The target is a Fido domain-containing protein from Gammaproteobacteria, possibly a single domain of it: MIKAGIAHLWFVTIHPFDDGNGRLTCAITERVLAQSEDSAQRFYSMSAQILEQRNDYYKILERTQKGDTDITDWLCWFLQTIEQALIAAQMTTDKIIDKASFWQNHRQHALNTRQVTMLNNLLTDFYGNLTTKKWSVMTKCSIDTALRDINDLIEKGMLKKSEASGRSTSYEVAL

The starting design is a 73-residue helical minibinder: MSEFKKIIKKVLEIMENTDDPEAQKEIATDLLDYFKSLNFSKDEIEFIKKARELVENGKVKEAFKVLFDFVES

Computed backbone of the complex, before any changes:
Amino acid sequence: MIKAGIAHLWFVTIHPFDDGNGRLTCAITERVLAQSEDSAQRFYSMSAQILEQRNDYYKILERTQKGDTDITDWLCWFLQTIEQALIAAQMTTDKIIDKASFWQNHRQHALNTRQVTMLNNLLTDFYGNLTTKKWSVMTKCSIDTALRDINDLIEKGMLKKSEASGRSTSYEVAL
Amino acid sequence: MSEFKKIIKKVLEIMENTDDPEAQKEIATDLLDYFKSLNFSKDEIEFIKKARELVENGKVKEAFKVLFDFVES
Repeated sequence: MIKAGIAHLWFVTIHPFDDGNGRLTCAITERVLAQSEDSAQRFYSMSAQILEQRNDYYKILERTQKGDTDITDWLCWFLQTIEQALIAAQMTTDKIIDKASFWQNHRQHALNTRQVTMLNNLLTDFYGNLTTKKWSVMTKCSIDTALRDINDLIEKGMLKKSEASGRSTSYEVAL
Repeated sequence: MSEFKKIIKKVLEIMENTDDPEAQKEIATDLLDYFKSLNFSKDEIEFIKKARELVENGKVKEAFKVLFDFVES
């Protein structure tokens, strides 16, 4: 990992002028990281994480390039960025595992097409607040039908009322 | 990294034991979208392309076979 951080810094320093330098530098960095790891396959993306933190990346690069020969702060930032990339990958794979486990745990329940569609949407986009009206609109059914679909899932232990609503009733997946 | 292969293998094993084709398709799509965010070799990209083509053609079980081969390679 330290070798990859030094190579990344050195390559960016000698090619500062092209818009494509960032992509080439990230490709080289990923290759050096793969050589230092015991696997041909990686489960995280350093280039995606650098893009997520691009403002901090430019700041630490500029400070390091204009500073003395001490690159300790760059190497610390680089190693911390790898840690954040690993955490992000773990969160992504945990969401996939949770979704798969949810469907396995509830495989005995008979569900209609509207219910399967909405559960898949909720499992993919956990940030949305689901209301009876949203359900009715998204599945193109009456409010009464949407309410019956929702209550059936609550009875089956697959949905619950959201505690964070505060205003109107909303629902979330019961994991 | 063996931890990555263990996680993917666990997901595929859970989904292989489900009878819900739409849930299988959603999980395969999620895995392929996750793989799209990563940097892969030419050979690895061919596995991913094959699996995505199978999912798009409704051949989800065959897509899981390709993903198992990818994880074990």

The site combines a helical surface of the target with an adjacent loop. Binder helices 1 and 2 cover target T92, T93, I96, I97, A100 and W103, while binder E26 and D30 form salt bridges with target K99. Binder F4, Y34, L38 and F70 meet the target loop at Q41, F43 and Y44, and binder N39 hydrogen-bonds to target E30.

All structures and effects here come from computational prediction, with nothing measured in a laboratory. Each variant is built from and compared with the reference, the best design up to that point. Replacements are always in the binder.

## Variant 1: N39D and F70A

Together, N39D and F70A are predicted to strengthen binding. Loop residue N39 hydrogen-bonds to target E30. Aspartate instead bonds to target S45 and S47 and to the backbone of M46 and S47, which may outweigh the like charge of E30 nearby. In helix 4, A70 gives up the ring contact with target Q41 but reaches it through a backbone hydrogen bond. Neither replacement can be credited separately, and both enter the reference.

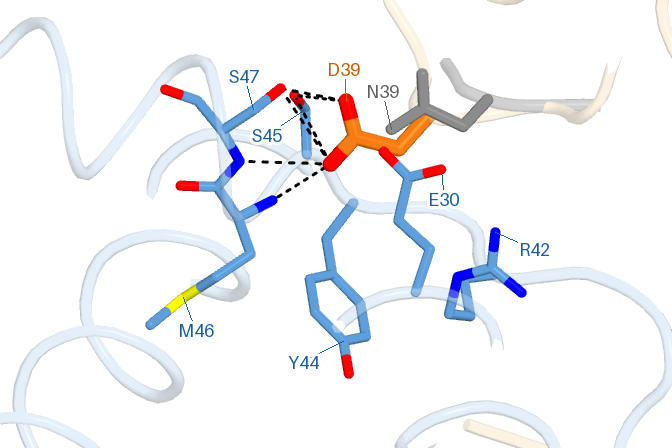
N39D (old side chain gray, new orange) beside target E30, S45, M46 and S47 (blue). The close-ups each come from a single predicted structure, whose polar contacts are dashed; the discussion ignores those that don't recur across predictions.

## Variant 2: Y34H

With Y34H, predicted binding is much weaker. In helix 2, tyrosine lies against target T92 and T93 and hydrogen-bonds to the backbone of target F43. The shorter histidine loses that bond and forms others with target T93 and the A89 backbone. Binder D39 and A70 also lose backbone hydrogen bonds, suggesting a looser hold on the target loop. The reference keeps Y34.

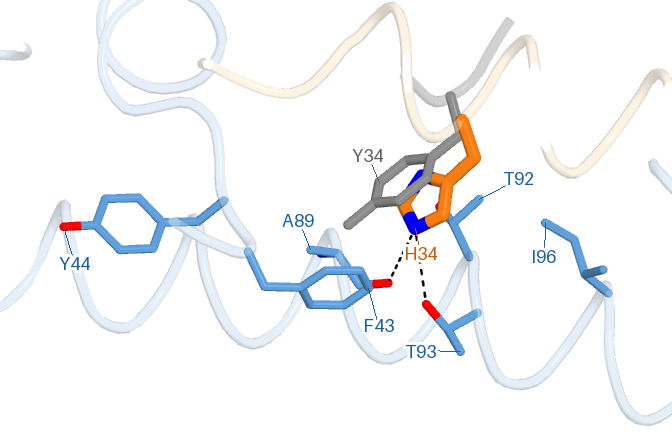
Y34H with target F43, A89, T92, T93 and I96.

## Variant 3: F4A

F4A sharply decreases predicted affinity. This helix 1 position touches target F43 both before and after, but a methyl group offers far less surface than a phenyl ring. Reduced burial of F43 is a likely cause, and F4 stays.

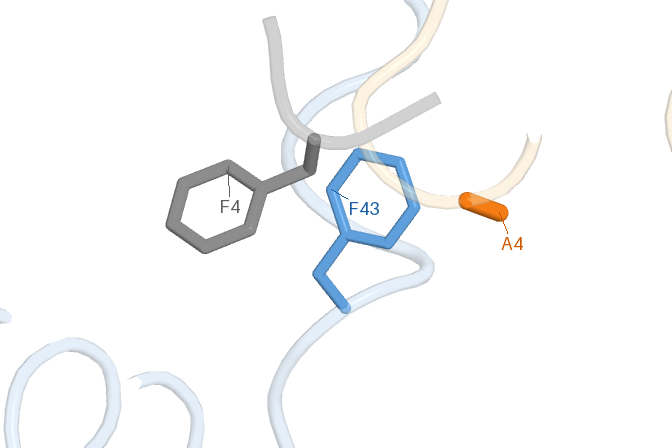
F4A near target F43, with the old binder laid onto the new pose.

## Variant 4: L31A

Computed binding goes down steeply with L31A, and the model cannot place the binder reliably. L31, in helix 2, only grazes target I96, so direct contact explains little. The leucine may instead support the binder's own core, and it is retained.

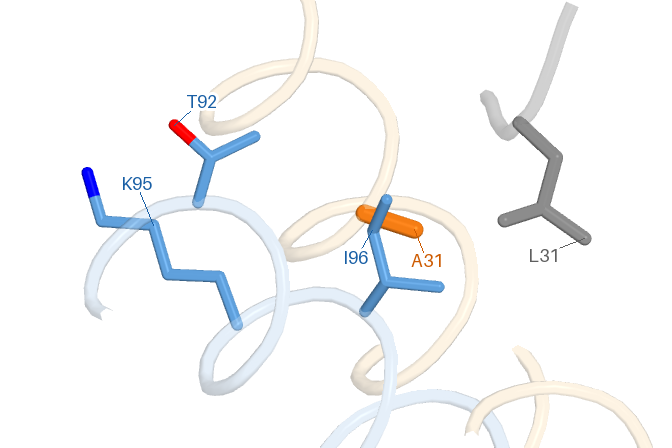
L31A near target T92, K95 and I96, with the variant laid onto the earlier pose.

## Variant 5: D39V

The D39V variant ranks far worse and has no dependable docked structure. Valine cannot reproduce aspartate's side-chain hydrogen bonds to target S45 through S47, and its branching next to the backbone may also suit this binder loop poorly. The reference is unchanged.

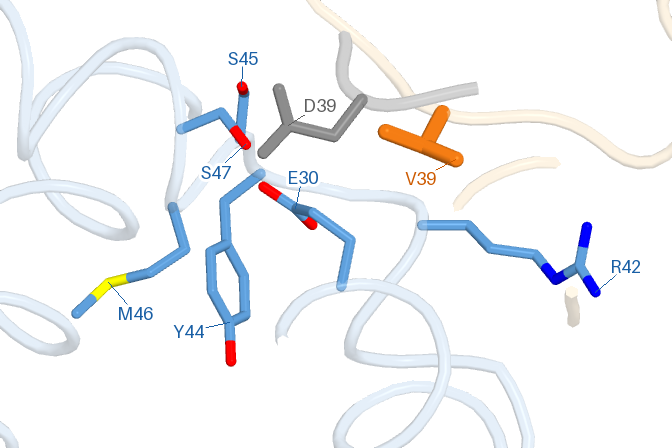
D39V with target E30, S45, M46 and S47.

## Variant 6: M1F

M1F is predicted to weaken binding greatly. The terminal methionine has no persistent target contact, whereas phenylalanine reaches target A40, Q41 and F43, and binder I7 gains contact with target I97. These additions do not explain the loss, but they show that more contact need not mean a better design. M1F is dropped.

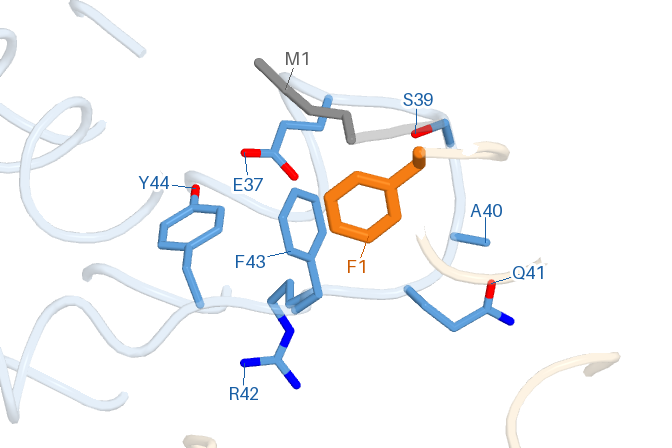
M1F with target A40, Q41, F43 and neighboring residues.

## Variant 7: I7A, L38Y, E44A and S73D

Combining I7A, L38Y, E44A and S73D makes predicted binding far weaker and leaves the placement uncertain. In the reference, helix 1 residue I7 rests on target T93, and loop residue L38 on target F43 and Y44. Binder E44 merely brushes target A40 and Q41, and S73 has no lasting contact. Shrinking I7 or enlarging L38 could spoil the nonpolar fit, but the effects cannot be separated. None is kept.

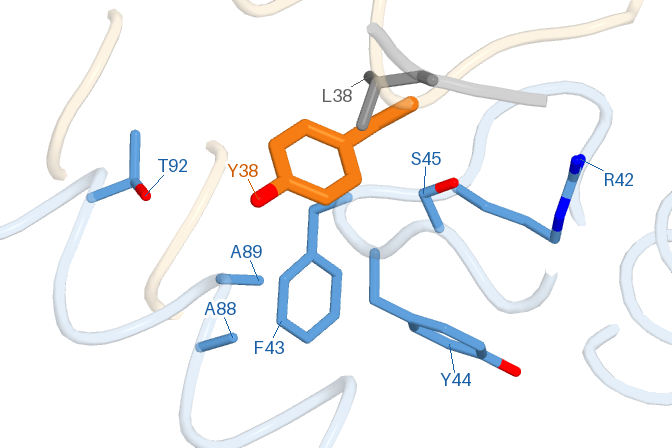
L38Y with target R42, F43, Y44, S45, A89 and T92.

## Variant 8: E3P and Y34H

Predicted affinity decreases when E3P accompanies Y34H. Near the start of helix 1, proline touches target F43, where glutamate has no steady partner. H34 again lacks the bond to the F43 backbone, though it bonds to target T93 and contacts A89, T92 and I96. The loss is milder than with Y34H alone, so proline may partly compensate. Both are set aside.

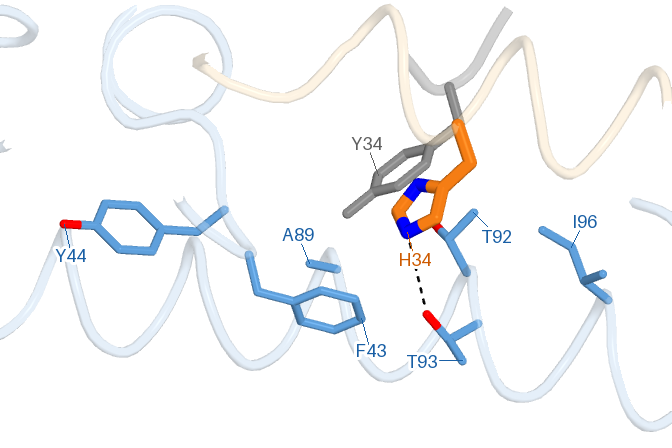
Y34H with target F43, A89, T92, T93 and I96.

## Variant 9: E26D and L38K

The pair E26D and L38K ranks much worse, with no trustworthy binding geometry. In helix 2, E26 forms a salt bridge with target K99 and a hydrogen bond with target N120, which the shorter aspartate may struggle to reach. Lysine at 38 introduces a charge where leucine meets the rings of target F43 and Y44. Either could be responsible, and neither is adopted.

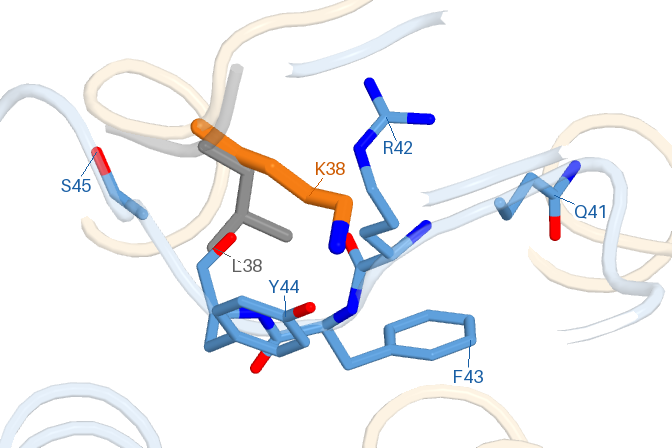
L38K near target F43 and Y44, with the variant laid onto the earlier pose.

## Variant 10: E26Y and D39P

Computed binding goes up with E26Y and D39P. Y26 gives up the salt bridge to target K99 and lies against target V116 and N120. P39 loses aspartate's hydrogen bonds and sits against target E30, R42 and S45. Proline removes the like charge beside E30, but so does valine, so its restricted backbone may be what suits this loop. Elsewhere, binder I27 gains contact with target W103, and binder E44 bonds to target Q41. Both replacements are carried forward, with their individual contributions unknown.

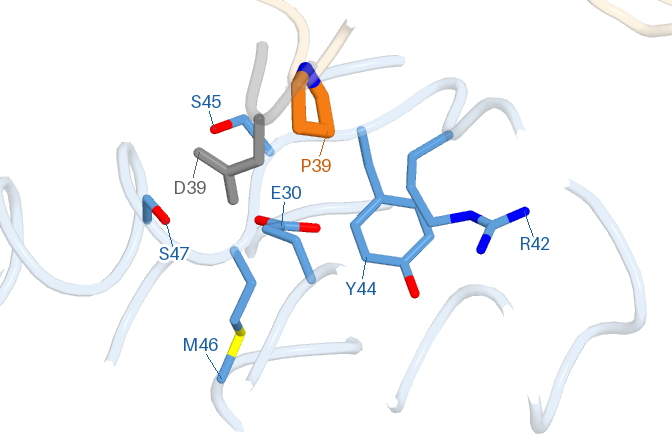
D39P with target E30, R42, S45 and neighboring residues.

## Variant 11: I7F and L38W

I7F with L38W is predicted to weaken binding severely, and the complex is no longer modelled with confidence. I7 now contacts target F43 and T93, while L38 contacts target F43 and Y44. Larger rings at both positions may crowd the space around F43. The reference keeps I7 and L38.

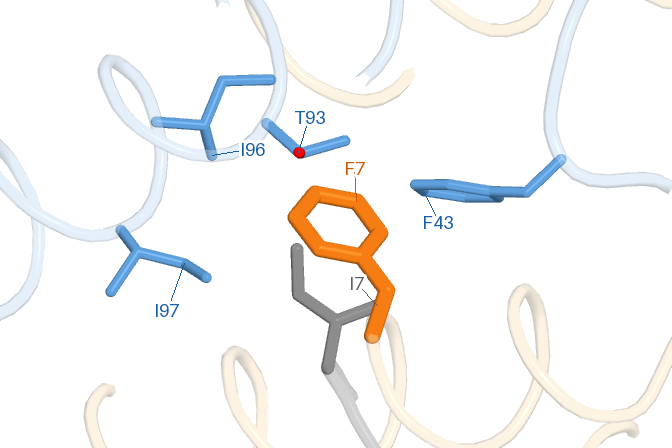
I7F with target F43, T93, I96 and I97.

## Variant 12: L38W and P39H

For L38W and P39H, predicted affinity falls by a large margin, again without a reliable pose. Tryptophan adds bulk beside target F43 and Y44, and histidine removes the proline constraint next to target E30, R42 and S45. Both are discarded. The tyrosine, lysine and tryptophan variants at 38 all rank far worse, which suggests a preference for leucine, although each carries other changes.

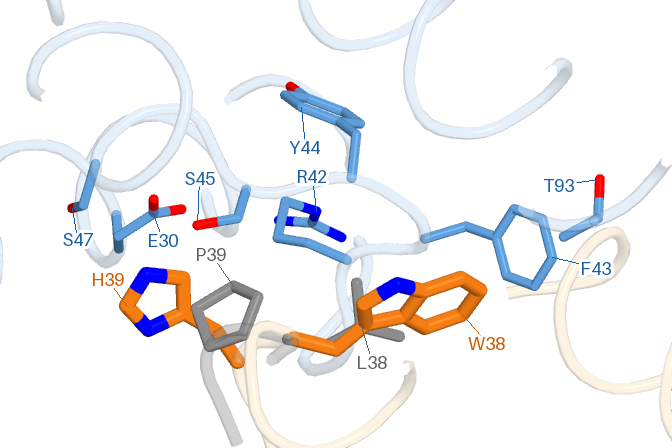
L38W and P39H near target E30, F43, Y44 and S45, with the variant laid onto the earlier pose.

## Variant 13: L31Y and V71F

Predicted binding is far weaker with L31Y and V71F, and the binder's position is unresolved. L31 has only marginal contact with target I96, as does V71, near the C terminus, with target Q41. Since alanine at 31 also fares badly, the binder's core may need a leucine-sized residue there, though V71F could contribute. Neither is retained.

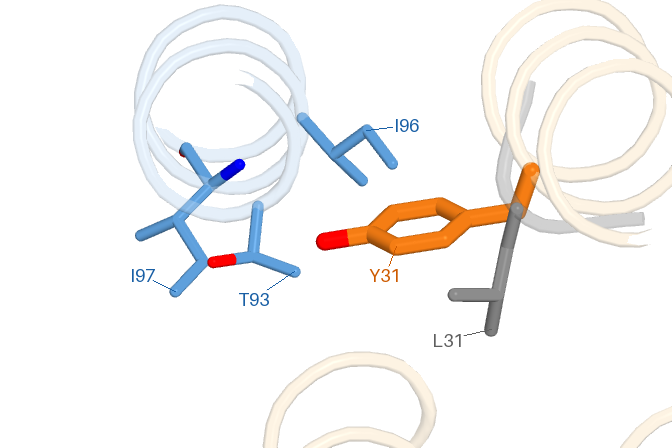
L31Y near target T93, I96 and I97, with the variant laid onto the earlier pose.

## Variant 14: Y26S

Y26S increases predicted affinity. Serine loses tyrosine's contact with target V116, stays against target N120 and hydrogen-bonds to target K99. Binder D20 now reaches V116, while binder V11 and I27 gain contact with target I96 and K99, respectively. A small polar side chain may let the helices settle more favorably while giving K99 a partner. S26 joins the reference.

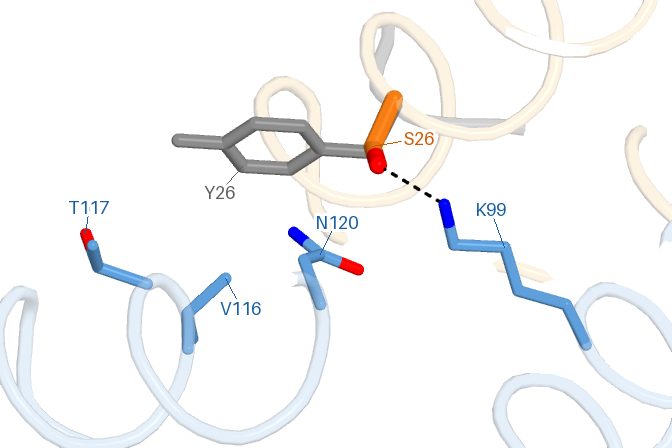
Y26S with target K99, V116, T117 and N120.

## Variant 15: I7L, I14L, E22Q and Y34H

The combination of I7L, I14L, E22Q and Y34H ranks better. In helix 1, L7 extends its contacts from target T93 to F43 and I97, and L14 keeps target A100 while exchanging Q104 for S101. In helix 2, E22 only skims target V116 and N120, whereas Q22 rests on V116 and hydrogen-bonds to target T117. H34 lies against target A89, T92, T93 and I96, without tyrosine's bond to the F43 backbone.

That bond is therefore dispensable in this setting. Given its earlier losses, histidine may depend on the surrounding changes, or its cost may simply be outweighed by them. All four replacements are carried forward.

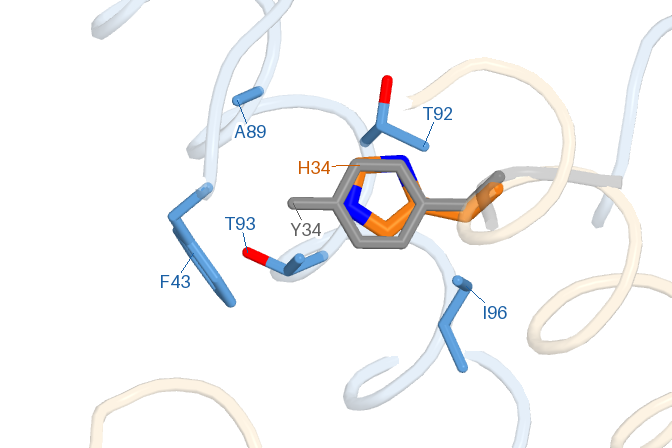
Y34H with target F43, A89, T92, T93 and I96.

## Variant 16: N17S

N17S leaves computed binding essentially unchanged. At the end of helix 1, asparagine and serine both touch target Q104, which probably accommodates either small polar residue. The reference keeps N17.

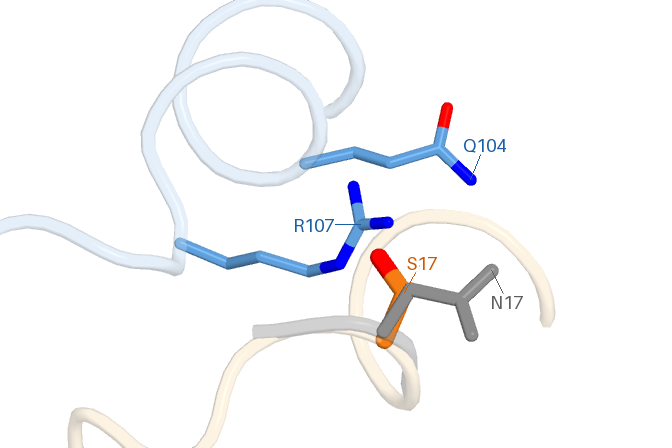
N17S with target Q104 and R107.

## Final design and target preferences

Variant 15 is the best design overall. It has a confidently predicted interface and ranks far better than the start, from which it differs by I7L, I14L, E22Q, E26S, Y34H, N39P and F70A.

Final sequence: MSEFKKLIKKVLELMENTDDPQAQKSIATDLLDHFKSLPFSKDEIEFIKKARELVENGKVKEAFKVLFDAVES

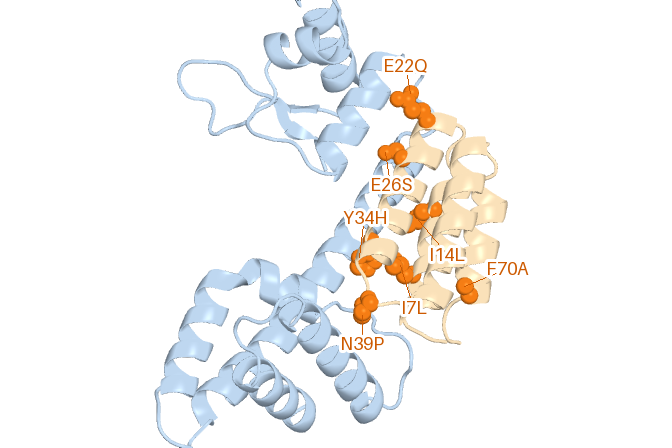
The final complex, with the target pale blue, the binder pale orange and the side chains that differ from the start as orange spheres.

The predictions favor a binder that covers both the target's helical surface and its loop around F43. At the loop, they favor an aromatic ring at binder position 4 against target F43, leucine at 38 against target Y44, and proline or aspartate at 39 beside target S45. Medium-sized aliphatic residues at binder positions 7, 11, 14 and 27 cover the target from T93 to W103, with L31 probably supporting them from within.

Polar partners suit the neighboring surface: binder S26 and D30 for target K99, and binder Q22 for target T117. Position 34 carries a polar ring against target T92 and T93, with histidine appearing in an improved design only alongside other changes.

The predictions argue against alanine at binder positions 4 or 31, valine at 39 and phenylalanine at 1. Less certainly, because these occur only in combinations, they also disfavor alanine at 7, bulky rings at 7, 31 or 38, and lysine at 38.